Nanobody design against the sporulation inhibitor of replication protein SirA

The target is SirA from Coprobacillaceae: MKYVIYRYRDELSNLIHKYPCVIDVFRSIKPDNVYHERQLQQIFADNENINNLIYQNLSLRKGYKRSGNKHYFINELTNEKICCIVNHYYITILSKDKYNIFFDILYQISQSYVIMSKQV

The starting nanobody, numbered sequentially along its chain: QVQLVETGGGLVQPGGSLRLSCTASGFTSSILYMTWYRQAPGKQRELVAVILFLFNLSNYTDSVRGRFTISRDNTKNMVYLQMNSLKPEDTAVYYCNVGSSRSWGQGTQVTVSS

Co-folded model of the target and the binder:
């Protein structure tokens, strides 16, 4: 499965958490829509420090590897590879499901992460 | 730097209508969304409506859904709030806001009273 994850800017997080009806409006915004990156920047936070935060959490773990903005973790039972790709305004996780170490780390970093698409 | 000017408030009887206008200026990029809030005496400011300019997607808090309509002028950075079937509990100062701006205008008073 391919998960595409965005993080709302801090300014919006309080609005969305206080007024759930607001999130429905913003969930229609997707990376492959007609929107320019500058318009998306008003809604979503960048991932400037996220690569380093992932590395700090996982650098000593057996089965973890990093190549630039790509992070890999090998499932010891299945040898299945979990991949996390940190793009400037979104994160892609390639995994069997959302119950994995990369999702755990992202939710520790912020409660504003949302899965915007899911692809088999 | 962002300046917000709200107009169109006034005194109206229950069941009446008002149309509020909001003009935003002093921004350097396209506005993606605007909101209306209101603040009644002794209460915190609360959301009324939100509009995303692209595709004119909008939503409302439950207390005004079906009575209020948020809209915009497609050629301007202006937003309107059409308020129908007004009730005394709609009495408040109404504020617009643009994006995540921390600046507020003076607001416009809406009073619903017989």
């Amino acid at each position: 499965m391919k998960y595409v994850i965005y993080r709302y800017r801090d300014e919006l997080s309080n609005l969305i958490h206080k007024y759930p009806c607001v999130i429905d409006v913003f969930r229609s915004i997707k990376p492959d829509n007609v929107y320019h990156e500058r318009q998306l920047q008003q809604i979503f936070a960048d991932n400037e420090n996220i690569n380093n935060l992932i590395y700090q959490n996982l650098s000593l773990r057996k089965g973890y590897k990093r190549s630039g903005n790509k992070h890999y973790f090998i499932n010891e039972l299945t040898n299945e590879k979990i991949c996390c790709i940190v793009n400037h305004y979104y994160i892609t996780i390639l995994s069997k499901d959302k119950y994995n170490i990369f999702f755990d780390i992202l939710y520790q970093i912020s409660q504003s992460y949302v899965i915007m698409s899911k692809q088999v | 730097q962002v300046q917000l000017v709200e107009t169109g408030g006034g005194l109206v009887q229950p069941g009446g209508s008002l149309r509020l206008s909001c003009t935003a200026s002093g921004f350097t990029s396209s506005i993606l969304y605007m909101t209306w809030y209101r603040q009644a005496p002794g209460k915190q400011r609360e959301l009324v409506a939100v509009i995303l300019f692209l595709f004119n997607l909008s939503n409302y808090t439950d207390s005004v859904r079906g009575r209020f309509t948020i809209s915009r002028d497609n050629t301007k950075n202006m937003v309107y709030l059409q308020m129908n079937s007004l009730k005394p509990e709609d009495t408040a100062v109404y504020y617009c806001n643009v994006g995540s701006s921390r600046s507020w205008g003076q607001g416009t008073q809406v009073t619903v009273s017989s």

Every structure and outcome here comes from computation, and no affinity has been measured.

1. The first round pairs Y33F in CDR1 with L54G in CDR2. Y33 rests against target L12, F26 and I43, while L54 has no stable contact. The prediction is about level, so the starting design remains the incumbent. F33 lies against target L12 and L15, and the G54 backbone hydrogen bonds to target Q39, with no net benefit.

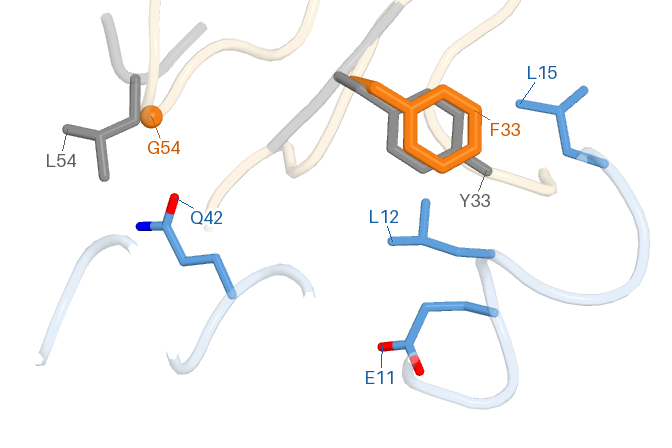
Y33F and L54G near target E11, L12, L15 and Q42, with the old binder laid onto the new pose; old side chains are gray, new ones orange and target residues blue. Here and below, any dashes link polar atoms that lie close in one sampled model; the text counts only contacts that most of the models share.

2. Now L54G is made alone, removing the leucine that has no steady partner. It gives a predicted gain and becomes the incumbent. The backbone hydrogen bond to target Q39 appears again, perhaps because glycine lets the loop bend toward it. Since the pair only tied, Y33F seems to offset the benefit in this setting.

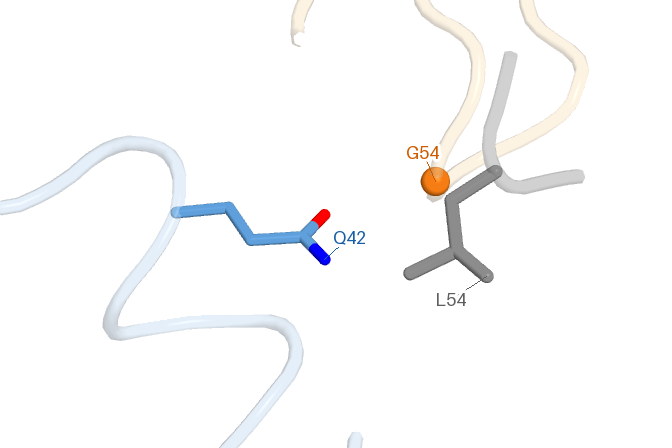
L54G beside target Q42, with the old binder overlaid on the new pose.

3. Y33D replaces a tyrosine that, in the new incumbent, leans on target L12 and L15. The variant is predicted to bind far more weakly and has no reliable placement on the target. Aspartate is short and charged, so it is probably a poor cover for these helical leucines.

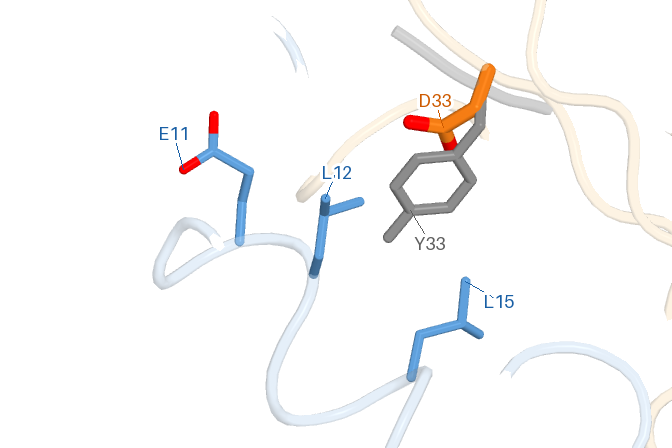
Y33D near target E11, L12 and L15, with the variant laid onto the earlier pose.

4. G54D and S58G go in together in CDR2. G54 has its backbone bond to target Q39, and S58 only grazes target V25. The pair comes out behind in the prediction. D54 keeps that bond and also touches and hydrogen bonds to target Q42, while G58 still grazes V25. The contacts don't explain the loss, and either change could be responsible.

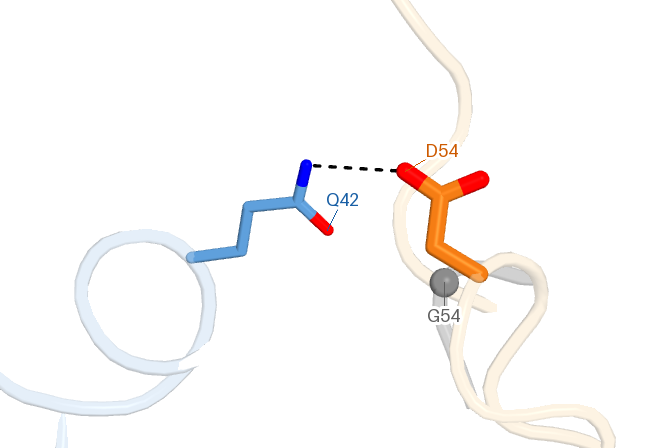
G54D next to target Q42.

5. Y33G is combined with G54I, altering the ring against target L12 and L15 and the glycine bonded to target Q39. The result is a large predicted loss, with no trustworthy pose. Stripping away the ring could leave a hole, and a branched side chain could restrict CDR2, but the two effects can't be separated.

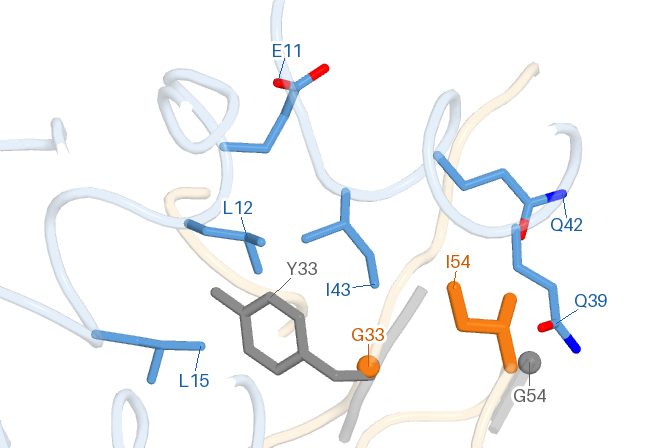
G54I and Y33G with target E11, L12, L15, Q39, Q42 and I43.

6. L52N makes a polar residue of the CDR2 leucine touching target V25 and F26. Predicted binding is essentially unchanged, and the incumbent stays. N52 still touches V25 and hydrogen bonds to its backbone. Binder V50 also meets V25, and binder N59 bonds to target D24. These additions may compensate for the lost contact with F26.

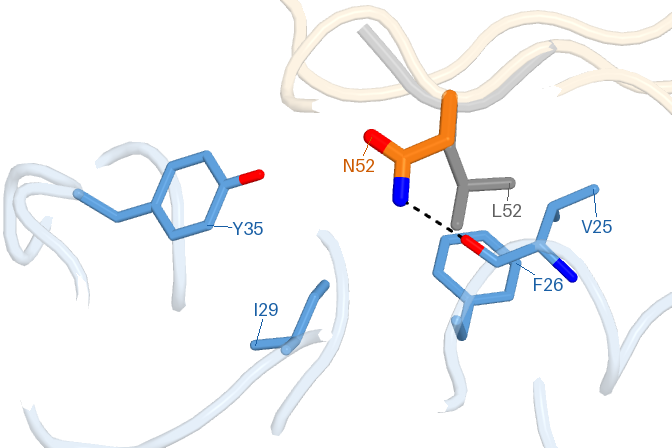
L52N among target V25, F26, I29 and Y35, with the old binder overlaid on the new pose.

7. L32E puts an acid in CDR1, where the leucine sits against target L12 and Q42. This is expected to hurt, and the complex cannot be modelled with confidence. A carboxylate would be costly to bury against a leucine, which may be the problem.

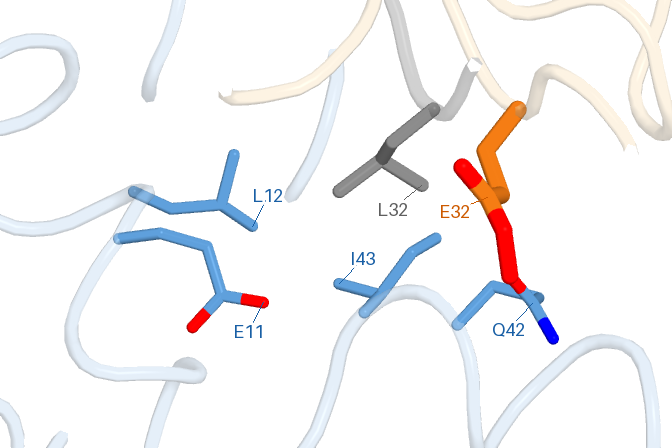
L32E near target E11, L12, Q42 and I43.

8. L32Q tries a neutral amide in place of the same leucine against target L12 and Q42. It too is predicted to bind more weakly, again without a dependable pose. Charge alone therefore seems not to explain round 7, and the position more likely needs a nonpolar side chain.

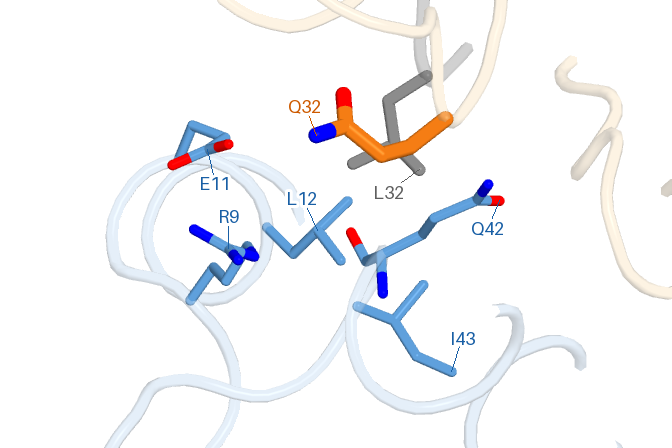
L32Q near target R9, E11, L12, Q42 and I43.

9. G54K gives a long, positive side chain to the glycine whose backbone bonds to target Q39. The prediction puts it behind the incumbent. K54 holds no lasting contact, much like the original leucine. That fits the idea that the loop benefits from glycine's small size or backbone freedom.

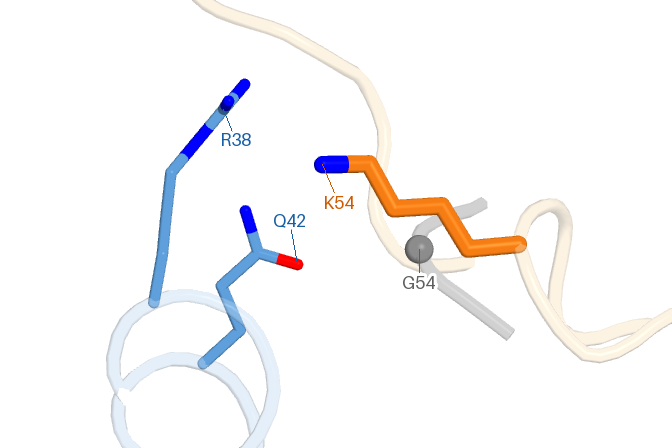
G54K with target R38 and Q42.

10. This round combines F55N in CDR2 with S100L in CDR3. F55 nestles among target I29, Y35, Q39 and I43, and S100 touches target E11. The variant is predicted to bind more tightly and takes over as the incumbent. N55 hydrogen bonds to target S28, L100 reaches target L12 as well as E11, and binder V50 meets target V25. The new polar bond and added nonpolar contact plausibly outweigh the lost ring, though neither change is tested alone.

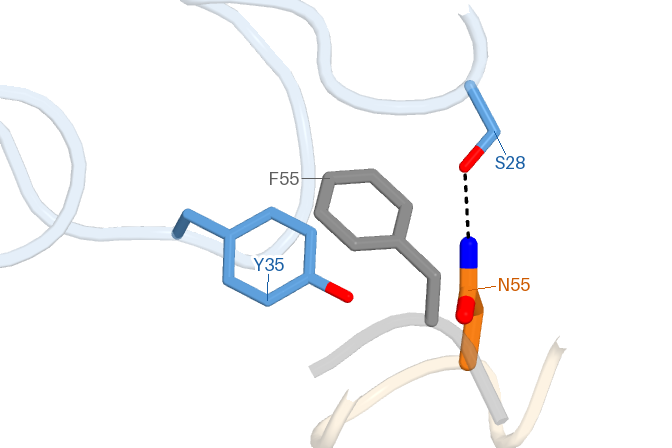
F55N near target S28 and Y35, with the old binder overlaid on the new pose.

11. S30D in CDR1 comes with R102K in CDR3. S30 touches target Q39 and makes a backbone hydrogen bond to target Q42, whereas R102 has no regular partner. The prediction hardly moves, and neither change is kept. D30 retains the backbone bond and trades the Q39 contact for a salt bridge to target R38. K102 stays unengaged, and binder T61 meets target Y19. An exposed salt bridge may be worth little because water competes for both charges.

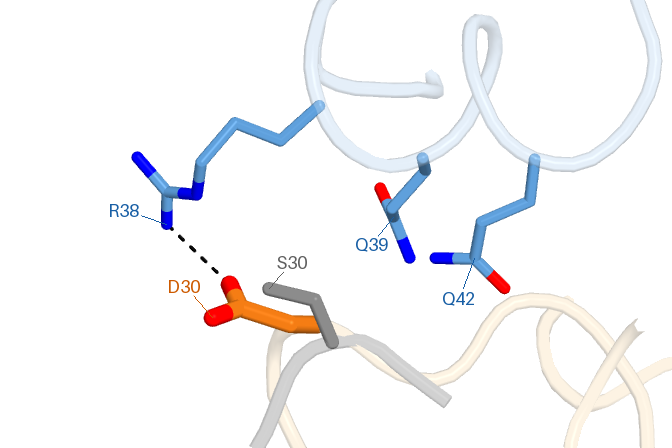
S30D beside target R38, Q39 and Q42.

12. S30P and Y33F are made together in CDR1. S30 has the same contacts with target Q39 and Q42, and Y33 now rests on target F26 and I43. The pair comes out ahead in the prediction and is carried forward. Both new residues keep their predecessors' partners, so contacts alone don't explain the gain. Proline may steady the loop, or phenylalanine may suit this nonpolar patch better, although Y33F brought no benefit in round 1.

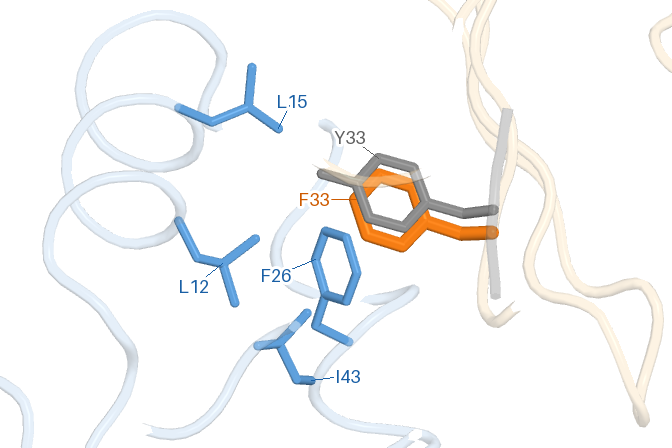
Y33F among target L12, L15, F26 and I43.

13. Next come L32F and L52E. L32 now contacts target I29, Y35, Q39 and I43, the group F55 once touched, and L52 lies against target V25, I29 and Y35. Together the changes give a predicted loss. F32 adds target F26, while E52 gives up I29 and hydrogen bonds to Y35. Framework residues Y37 and R45 engage target Y19, and binder L47 reaches target V22. However, binder V50 leaves V25, and the hydrogen bonds from the binder's F53 backbone to Y35 and from N55 to target S28 disappear. Either the bulk or the charge may be unseating CDR2.

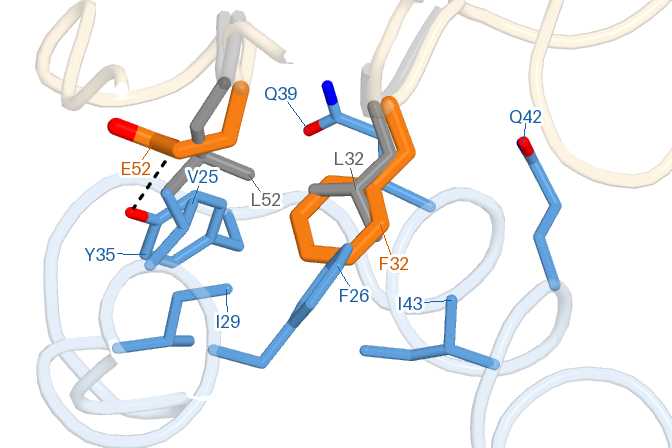
L32F and L52E with target V25, F26, I29, Y35, Q39, Q42 and I43.

14. V50N and L52N alter two CDR2 residues that between them cover target V22, V25, I29 and Y35. This is expected to hurt badly, and no convincing pose emerges. L52N was tolerated in round 6, which casts suspicion on V50N, but that was a different incumbent. Two amides may simply be too polar for this surface.

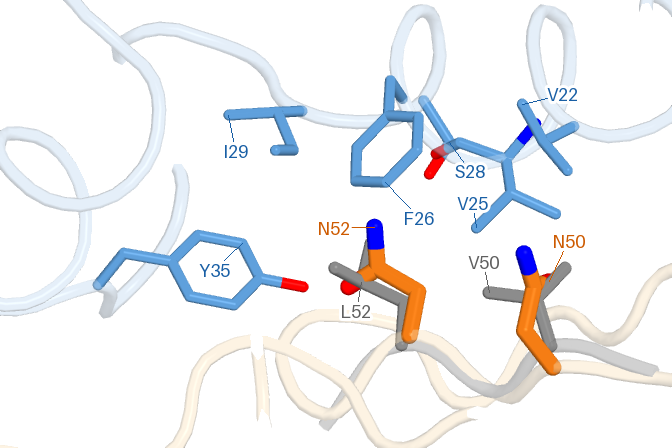
L52N and V50N near target V22, V25, F26, S28, I29 and Y35, with the variant laid onto the earlier pose.

15. F33L swaps the ring against target F26 and I43 for a smaller aliphatic group. Modelled binding is weaker. L33 keeps only F26. Binder L32, Y37 and L47 pick up target Q42, L15 and V22 respectively, but the F53 and N55 hydrogen bonds go, as does binder N59's packing against target C21. Hydrophobicity alone seems insufficient here, and the ring's size and shape may help seat the rest of the binder.

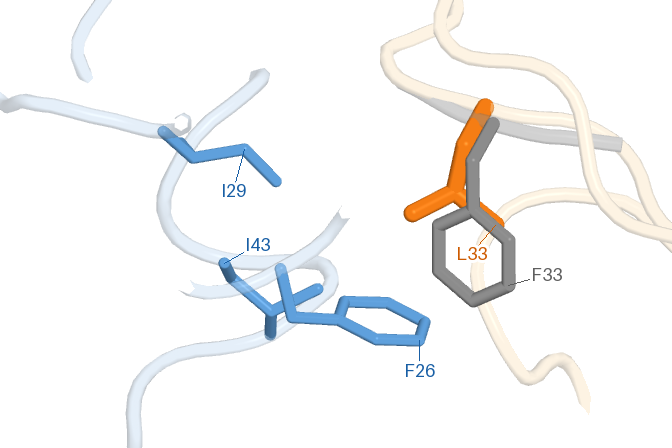
F33L near target F26, I29 and I43.

16. L52W is paired with L100K. L52 touches target V25, I29 and Y35, and L100 touches target E11 and L12. The variant falls far behind in the prediction. W52 loses V25, and K100 ends up near the like charge of target R9 instead of pairing with E11. Binder L32 trades target I29 for Q42, F33 gains target L12, and the backbone bonds from binder I31 to target Q39 and from F53 to Y35 are lost. Crowding and charge repulsion could both contribute.

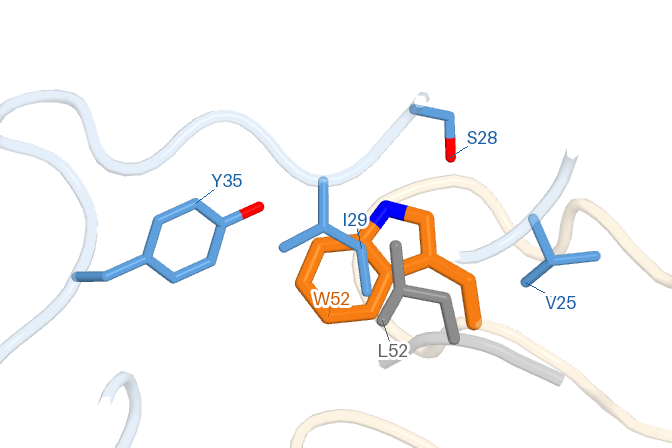
L52W among target V25, S28, I29 and Y35.

17. S29V changes a CDR1 serine that just brushes target R38 and Q42. There is no clear predicted difference, so the serine stays. V29 settles against R38, but a small contact at what is probably the rim of the interface seems to add little.

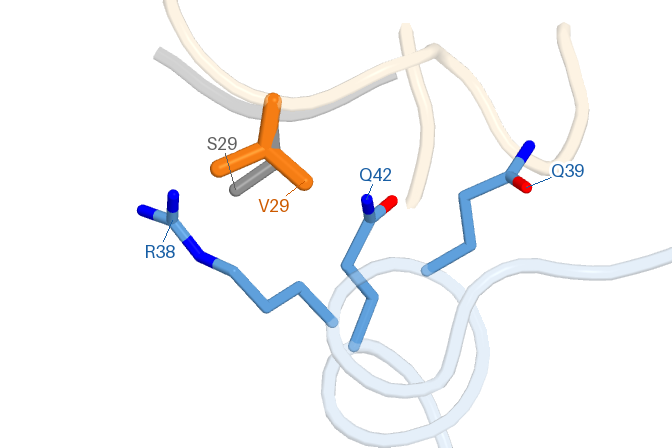
S29V beside target R38, Q39 and Q42.

18. N55R and N59W replace two CDR2 asparagines. N55 hydrogen bonds to target S28, and N59 touches target C21 and bonds to its backbone. The predicted loss is large. Neither new residue finds a steady partner, the binder shifts position, and its V50 leaves target V25. The short amides probably fit where these bulkier groups cannot, though the blame can't be divided.

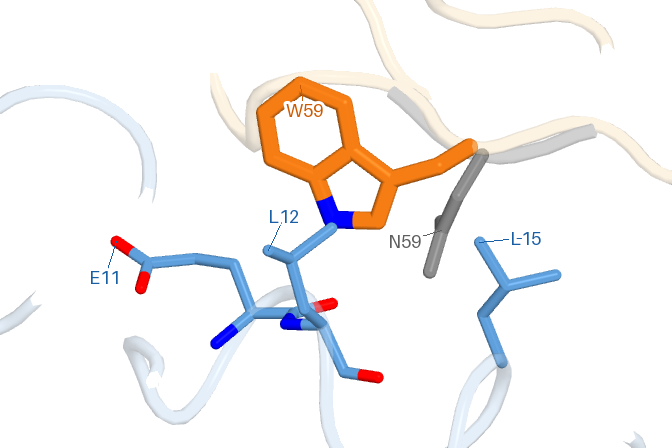
N59W with target E11, L12 and L15, with the old binder overlaid on the new pose.

The best design overall is the round 12 incumbent, carrying S30P, Y33F, L54G, F55N and S100L. It comes out far ahead of the start in the prediction, with a moderately confident interface.

Its sequence is: QVQLVETGGGLVQPGGSLRLSCTASGFTSPILFMTWYRQAPGKQRELVAVILFGNNLSNYTDSVRGRFTISRDNTKNMVYLQMNSLKPEDTAVYYCNVGLSRSWGQGTQVTVSS

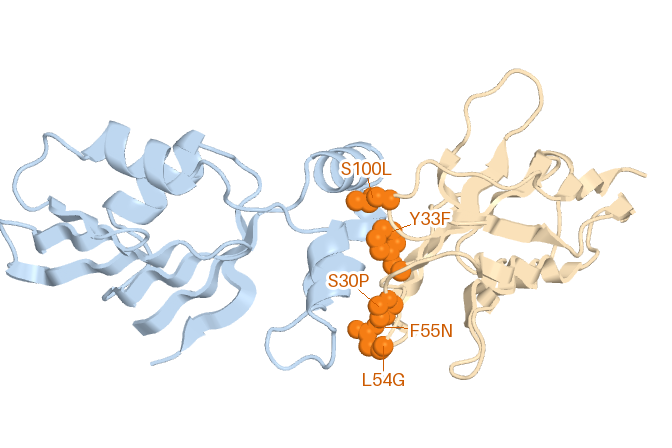
The whole final complex, with the target pale blue, the binder pale orange and side chains that differ from the start as orange spheres.

For this target, the predictions favor a nonpolar center built from CDR1 and CDR2. That means leucine at binder position 32 against target I29, Y35, Q39 and I43, and an aromatic ring at 33 against target F26 and I43. Binder V50, L52 and L57 cover target V25 and its surroundings, although 52 tolerated asparagine in an earlier design. Binder L100 extends the cover to target E11 and L12, and framework L47 holds target Y19.

Around that center, the predictions favor backbone hydrogen bonds, from binder T28, P30, I31 and F53 to target R38, Q42, Q39 and Y35 respectively. They also favor glycine at binder position 54 and short amides at 55 and 59, facing target S28 and C21.

The changes to avoid are polar residues at binder position 32, loss of the ring at 33 and lysine at 54. On the weaker evidence of paired changes, the predictions also disfavor making 50 and 52 both polar, bulk at 32, 52, 55 or 59, an acid at 52, and a positive charge at 100 near target R9. Extra contacts with target R38 bring no clear predicted gain.